The target is a bacterial cytokinin riboside 5'-monophosphate phosphoribohydrolase: MRVTAFTGAAEGRSEVYRDAVEAFGGHLAKAGVEVVYGGGRVGLMGVLADATLAAGGTVIGVIPQSLVDAEVAHTGLTELIVVETMHERKATMARLGDAFVALPGGTGTLDELFEAWTWQQLGLHDKPVALLNPAGFWDPLLAALEHMRAAGFVRPAARLPVAGDADEFLRLVWPTPAGDATGR

The starting design is a 65-residue minibinder: SKSRYEEMIEALEEMIRDLEEFMKENPDDEVFQFIARAMLQVTKRILKEFKELLEEEEAAEGEDQ

Co-folded model of the target and the binder:
């Protein structure tokens, strides 16, 4: 299984975000889940990649040539795919992953999340799209989305599942074998 | 009758109208405005991409006639 992760180019002001991202990467690695991400070394991107690699996991980065210097392309990854455009970056990241997760981050993370989620709503893919919500980071987003849903601007079937940790996230997105469905 | 791109364009245009209307109804909610503006930017970008794909599809169909 491969998870495409979106996260910030900064670490934020609290250690809780870094700690949650470290635990997330380490847990995915131990579960044998591969990580696809933006390929940079800055901020929480670097934290995710380093924690996953340190736990023996596989990390695939996708970075456009124009951002190699600005995002400090990570040279220690299992694989770094250099593409020509941001469009190719997003398309490649989406193709390689079986599910999407947004970790804490800024406007760029929100942009990537909304793009993947809008594609799902349009039926361009049926891959899970979820949030990792340490310390309620995404609560203002969730409140805004619920307001839109209640007013009829978000389809009732359009869901953005929320996980508190990696174990809950994997339960949300991991395929369940036929004849052994479980509520865990 | 409609191509898949035309259907997606219509859905995206409806989403844009709904977001813009909702932003007008909530002018003083700064968090909501920020989030809705981010959604609007993404939705408009995807709309432009599908309009370009529709143009390419129509040009290819004309060449095949």
């Amino acid at each position: 299984m491969r998870v495409t992760a979106f996260t910030g180019a900064a670490e934020g002001r609290s250690e809780v975000y870094r700690d949650a991202v470290e635990a997330f990467g380490g847990h995915l690695a131990k579960a044998g889940v591969e990580v696809v991400y933006g390929g940079g070394r800055v901020g929480l991107m670097g934290v995710l990649a380093d924690a996953t690699l340190a736990a023996g996991g596989t990390v695939i980065g996708v970075i456009p040539q124009s951002l190699v210097d600005a995002e400090v392309a990570h040279t220690g990854l299992t694989e770094l795919i250099v593409v020509e455009t941001m469009h190719e970056r997003k398309a490649t990241m989406a193709r390689l992953g079986d599910a999407f997760v947004a970790l804490p981050g800024g406007t760029g993370t929100l942009d990537e999340l909304f793009e993947a989620w809008t594609w799902q709503q349009l039926g361009l893919h049926d891959k899970p799209v979820a949030l990792l919500n340490p310390a309620g980071f995404w609560d203002p987003l969730l409140a805004a989305l619920e307001h839109m849903r209640a007013a009829g601007f978000v389809r009732p079937a359009a869901r953005l599942p929320v996980a508190g940790d990696a174990d809950e996230f994997l339960r949300l997105v991991w395929p369940t074998p036929a004849g052994d469905a479980t509520g865990r | 009758s409609k191509s898949r791109y035309e259907e997606m364009i219509e859905a995206l245009e409806e989403m844009i109208r709904d977001l813009e209307e909702f932003m007008k109804e909530n002018p003083d909610d700064e968090v909501f405005q920020f989030i809705a503006r981010a959604m609007l930017q993404v939705t408009k970008r995807i709309l432009k991409e599908f309009k370009e794909l529709l143009e390419e599809e129509e040009a290819a169909e004309g060449e095949d006639q």

The site is mostly helical. Target Leu110, Phe114, Leu141, Ala144, Leu145 and Met148 form a hydrophobic surface, bordered by His147 and the loop residue Phe153 and by a charged patch of Lys90, Asp111 and Glu115. The binder's second helix runs across this surface to the charged patch, while its first helix meets target Leu122, Met148 and Phe153. Every structure and binding outcome described here is a computational prediction, not a measurement. Each mutant is made from and compared with the baseline, the best design up to that point.

Phe22 to Tyr, in the binder's first helix, is computed to be unfavorable. Phe22 rests against target His147, Met148, Ala151 and Phe153. Tyrosine keeps these contacts and adds hydrogen bonds to the side chain and backbone of His147. Those bonds may not repay the cost of taking the hydroxyl out of water, and the starting design remains the baseline.

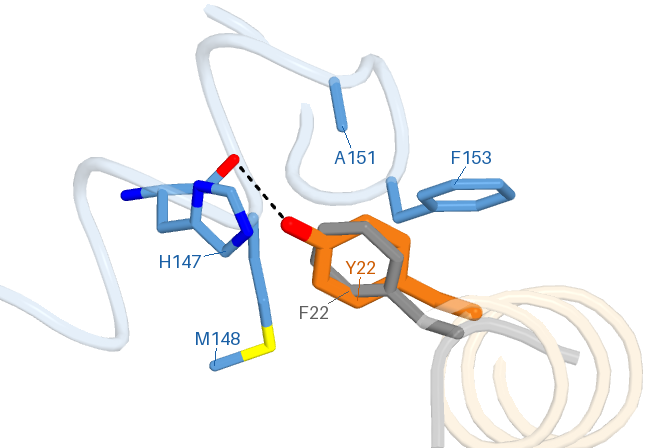
Phe22 to Tyr, with the old side chain in gray, the new one in orange, and target His147, Met148, Ala151 and Phe153 in blue. These views use one predicted model apiece and draw its polar contacts as dashes; some don't hold up in repeat predictions, and the text doesn't count them.

With binder Asp18 to Asn, predicted binding is stronger. Both side chains lie against target Phe153 from the first helix, so the contacts show no difference. A neutral amide plausibly sits more comfortably beside an aromatic ring than a carboxylate does. This mutant becomes the baseline.

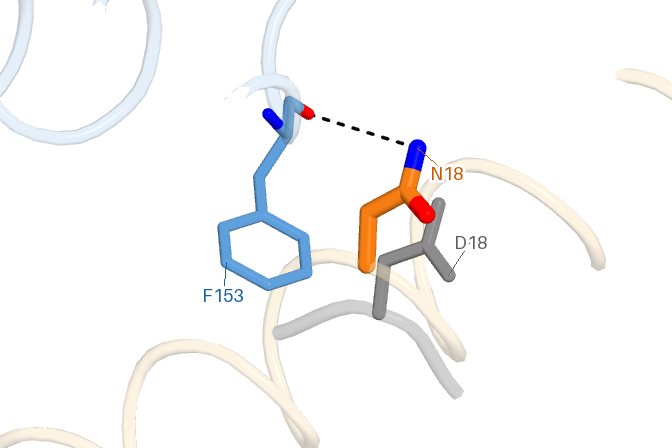
Asp18 to Asn beside target Phe153.

The mutant combining Asn18 to Ser and Arg45 to Tyr is far less likely to bind, by the model, and has no reliable placement on the target. In the baseline, Asn18 touches target Phe153, and Arg45 on the second helix forms salt bridges with target Asp111 and Glu115, despite the nearby positive charge of Lys90. Losing those bridges is a likely cause, but the effects of the two replacements cannot be separated.

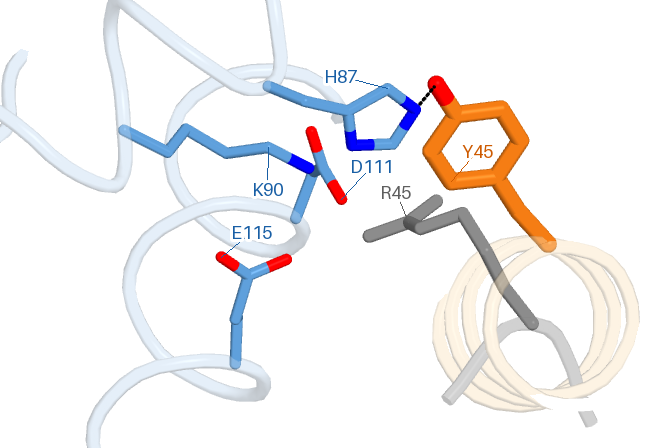
Arg45 to Tyr with target His87, Lys90, Asp111 and Glu115.

Binder Val42 to Trp makes predicted binding much weaker, again without a dependable bound arrangement. Val42, in the middle of the second helix's contact face, fits against target Asp111, Phe114 and Glu115. An indole is probably too large for that space.

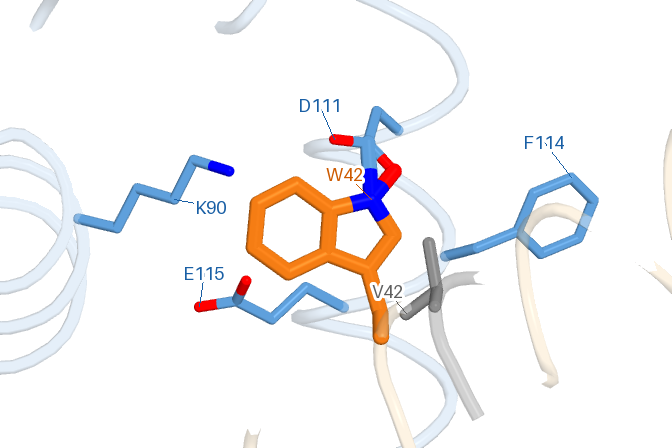
Val42 to Trp with target Lys90, Asp111, Phe114 and Glu115.

Together, Met8 to Asn in the first helix and Ala36 to Gly in the second are computed to be favorable. Residue 8 only grazes target Leu122 and Leu124, before and after. Ala36 brushes target Met148, whereas glycine has no consistent contact. Elsewhere, binder Glu14 gains a salt bridge with target Arg155. A small shift in seating may explain the gain, though neither replacement can be credited alone. Both enter the baseline.

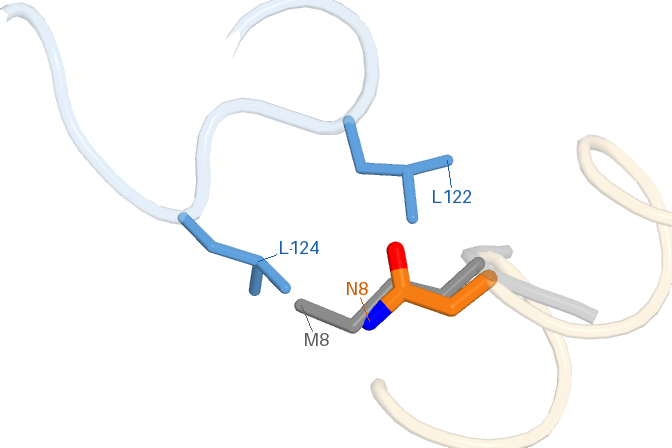
Met8 to Asn near target Leu122 and Leu124.

Changing Phe32 to Asp, early in the second helix, makes the design more likely to bind, by the model. The phenyl ring leans on target Ala144 and His147. Aspartate instead hydrogen bonds to His147, and binder Asn26, in the loop between the helices, comes to rest against the same histidine. This edge of the site seems to suit a polar partner. Asp32 is carried forward.

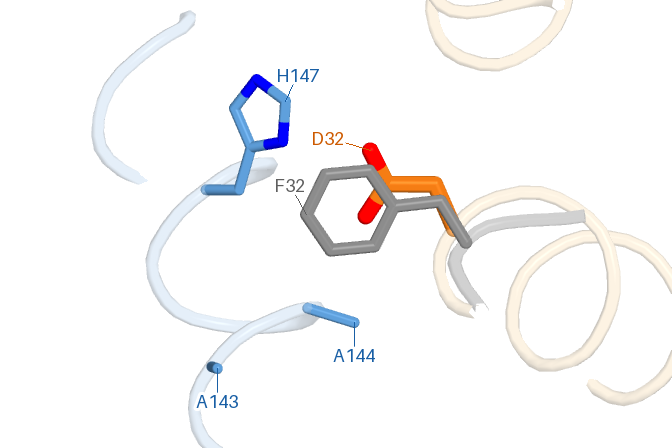
Phe32 to Asp with target Ala143, Ala144 and His147.

For binder Gly36 to Trp, predicted binding is far weaker. Glycine scarcely reaches target Met148 in the current baseline, while tryptophan presses on His147 and Met148. Other contacts appear, including binder Phe22 with target Ala151, but binder Glu25, Val31 and Phe34 lose target Phe153, Pro140 and Leu110, respectively. The large ring may act as a wedge that changes how both helices sit, and Gly36 stays.

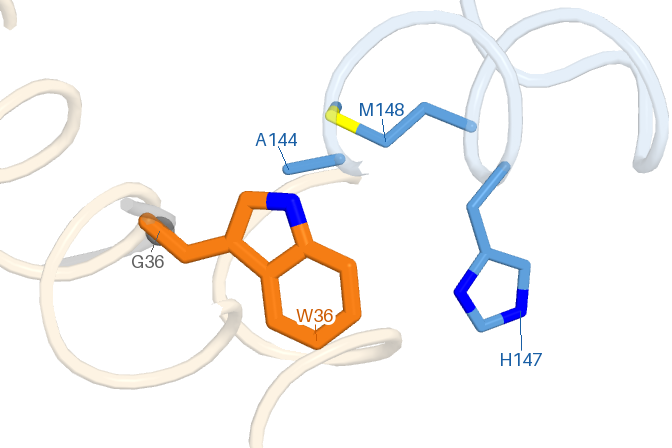
Gly36 to Trp with target Ala144, His147 and Met148.

Met39 to Phe, on the second helix, leaves predicted binding about the same. Methionine reaches target Phe114, Leu145 and Met148, whereas phenylalanine meets Phe114 and Trp117. Target Leu110 trades binder Phe34 for Ala38, and binder Asn26 no longer rests on target His147. One set of hydrophobic contacts appears to substitute for another, and the baseline keeps Met39.

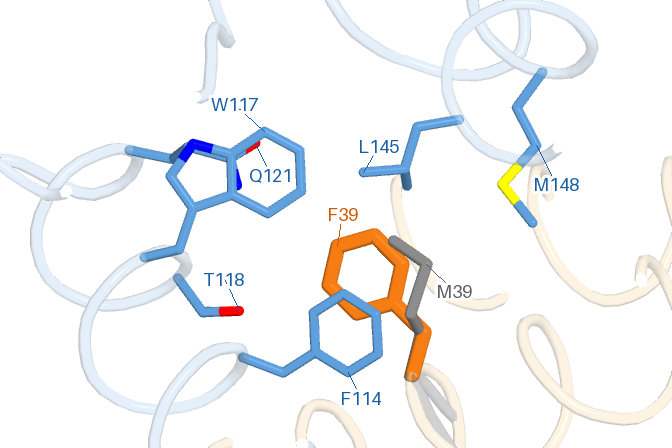
Met39 to Phe among target Phe114, Trp117, Leu145 and Met148.

The pair Asp32 to Leu and Glu49 to Asp is computed to be unfavorable. Leucine touches target Ala144 and His147 but cannot keep the aspartate's hydrogen bond. Binder Asn26 also loses its hydrogen bond and packing with His147, and binder Glu25 leaves target Phe153. Farther along the second helix, Glu49 sits near the like charge of target Glu115, while Asp49 has no lasting contact. The lost polar contacts at His147 are the likelier cause, although this mutant alone cannot establish that.

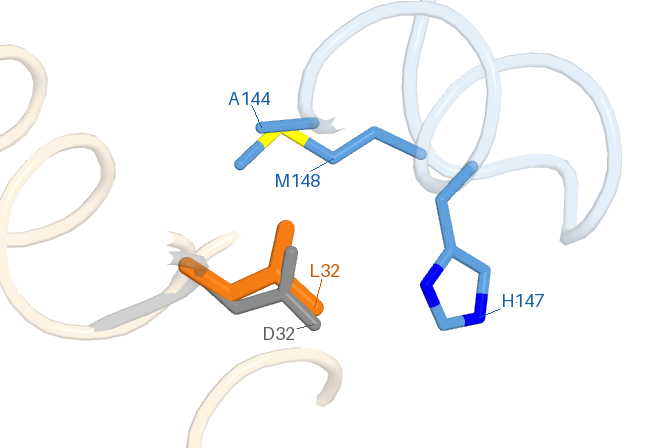
Asp32 to Leu with target Ala144, His147 and Met148.

With Asn18 to Arg, the design is much less likely to bind, by the model. Arginine keeps the contact with target Phe153 and adds a hydrogen bond to the backbone of target Gly152. However, binder Leu19 gives up target Met148, which binder Ile35 now touches, and binder Glu25 loses Phe153. The long, charged side chain may unsettle the first helix. Neutral asparagine thus fares better here than either charged residue tried.

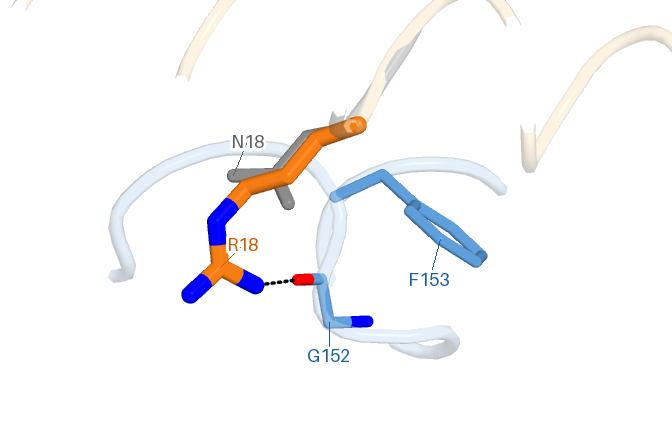
Asn18 to Arg beside target Gly152 and Phe153.

Ile46 to Arg, on the second helix, is computed to be strongly unfavorable. Isoleucine sits against target Glu115 and Thr118. Arginine forms a salt bridge with Glu115 and reaches Trp119, but leaves Thr118. The new charge pair apparently cannot make up for the fit of a compact hydrophobic side chain.

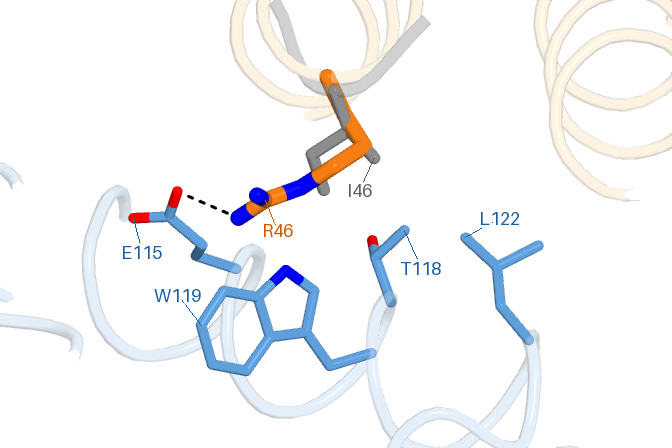
Ile46 to Arg with target Glu115, Thr118, Trp119 and Leu122.

When Asn18 to Arg is combined with Val42 to Ile, predicted binding is far weaker. The model cannot place this mutant with confidence, so the fate of the contacts with target Phe153 and with Asp111, Phe114 and Glu115 is unknown. Arg18 is already costly by itself, so the pair says little about Ile42.

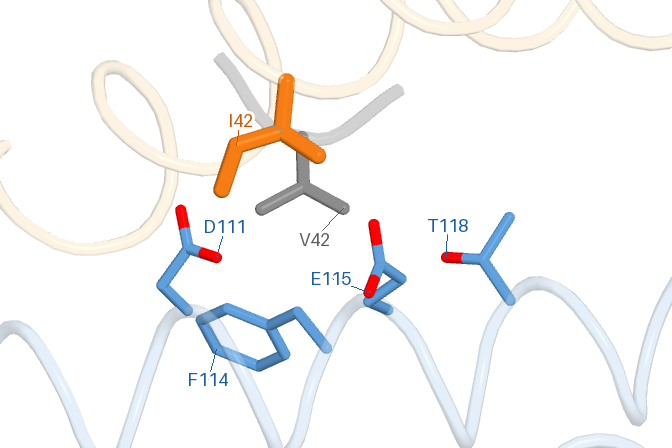
Val42 to Ile, overlaid on the baseline's pose, with target Asp111, Phe114, Glu115 and Thr118.

Val42 to Ile on its own leaves the design far less likely to bind, by the model. Isoleucine touches target Asp111, Phe114 and Glu115 just as valine does, so the contacts do not explain the loss. Taken with the tryptophan result, it suggests a space too tight for even one more carbon.

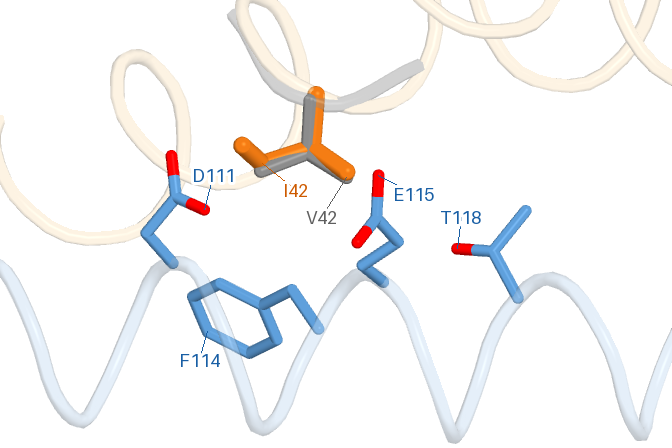
Val42 to Ile with target Asp111, Phe114, Glu115 and Thr118.

One helical turn away, binder Ala38 to Tyr is computed to be highly unfavorable. Alanine's methyl group meets target Phe114. Tyrosine keeps that contact and adds target Thr107, while binder Glu25 parts from target Phe153. A small residue here probably lets the helix lie close to the target.

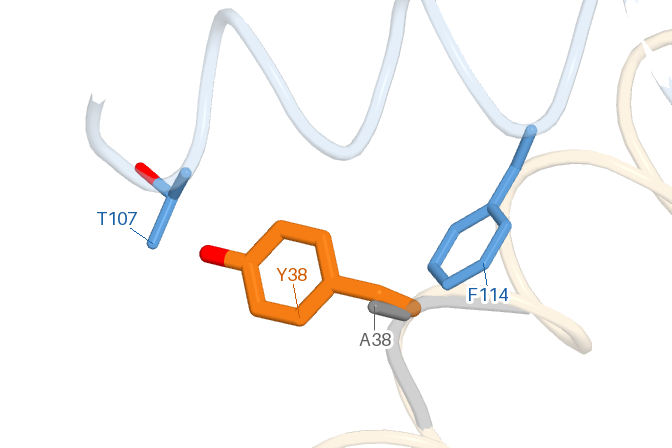
Ala38 to Tyr with target Thr107 and Phe114.

Replacing binder Ile46 with Gln gives weaker predicted binding. Glutamine still touches target Thr118 but no longer lies against Glu115. The loss is smaller than with arginine, and both results suggest that a branched nonpolar side chain suits this spot better than a flexible polar one.

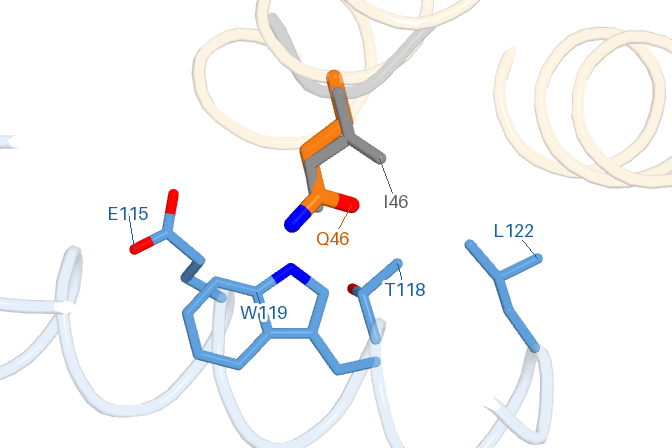
Ile46 to Gln with target Glu115, Thr118, Trp119 and Leu122.

The Phe22 to Gln mutant is much less likely to bind, by the model. Glutamine retains target Met148 and Phe153 but loses His147, and Met148 exchanges binder Leu19 for Ile35. Together with the tyrosine result, this points to a preference for a wholly nonpolar ring at position 22.

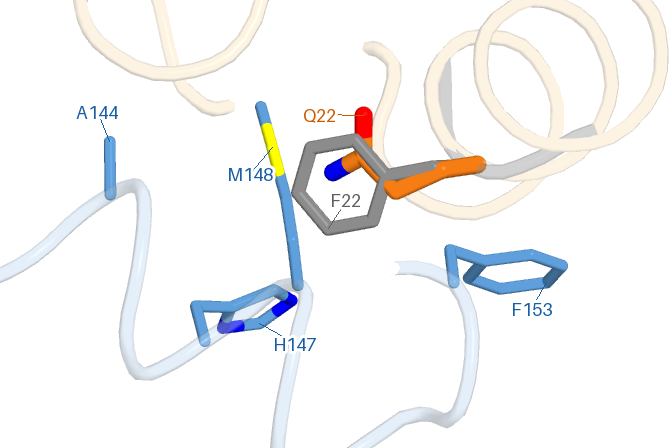
Phe22 to Gln with target Ala144, His147, Met148 and Phe153.

With binder Glu49 to Asp alone, predicted binding is essentially unchanged. The shorter side chain withdraws from the like charge of target Glu115 without finding a stable partner, and the baseline keeps Glu49. This implies that Leu32 accounts for most of the loss in the earlier pair.

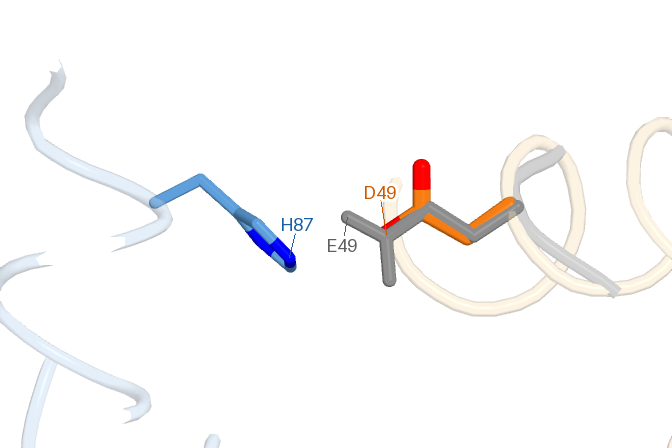
Glu49 to Asp with target His87.

The best design carries Met8 to Asn, Asp18 to Asn, Phe32 to Asp and Ala36 to Gly. Its predicted binding is far stronger than that of the starting design, and its interface is modelled with confidence.

Its sequence is: SKSRYEENIEALEEMIRNLEEFMKENPDDEVDQFIGRAMLQVTKRILKEFKELLEEEEAAEGEDQ

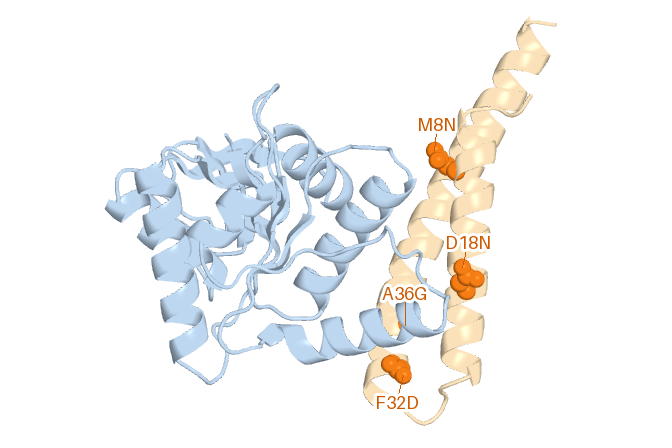
The final complex, with the target in pale blue, the binder in pale orange, and side chains that differ from the start as orange spheres.

Against this target, the predictions favor a second helix that fits closely over target Phe114 and its neighbors, with small residues at binder Ala38 and Val42, a hydrophobic Met or Phe at 39, and branched, nonpolar Ile46 against target Glu115 and Thr118. Binder Phe34 and Ile35 extend this face but are untested. Binder Arg45 pairs with target Asp111 and Glu115 and looks worth keeping, though it is never replaced alone.

Around target His147, Met148 and Phe153, the predictions favor a nonpolar ring at binder position 22, a neutral amide at 18, and hydrogen-bonding partners for the histidine, supplied by Asp32 and Asn26. Asn8 and Gly36 are supported only as a pair. The changes to avoid are added bulk at 36, 38 and 42, polar groups at 22 and 46, charge at 18, and a hydrophobic residue at 32. An extra hydrogen bond or salt bridge does not strengthen predicted binding in the mutants that disturb the packing at 18 or 46.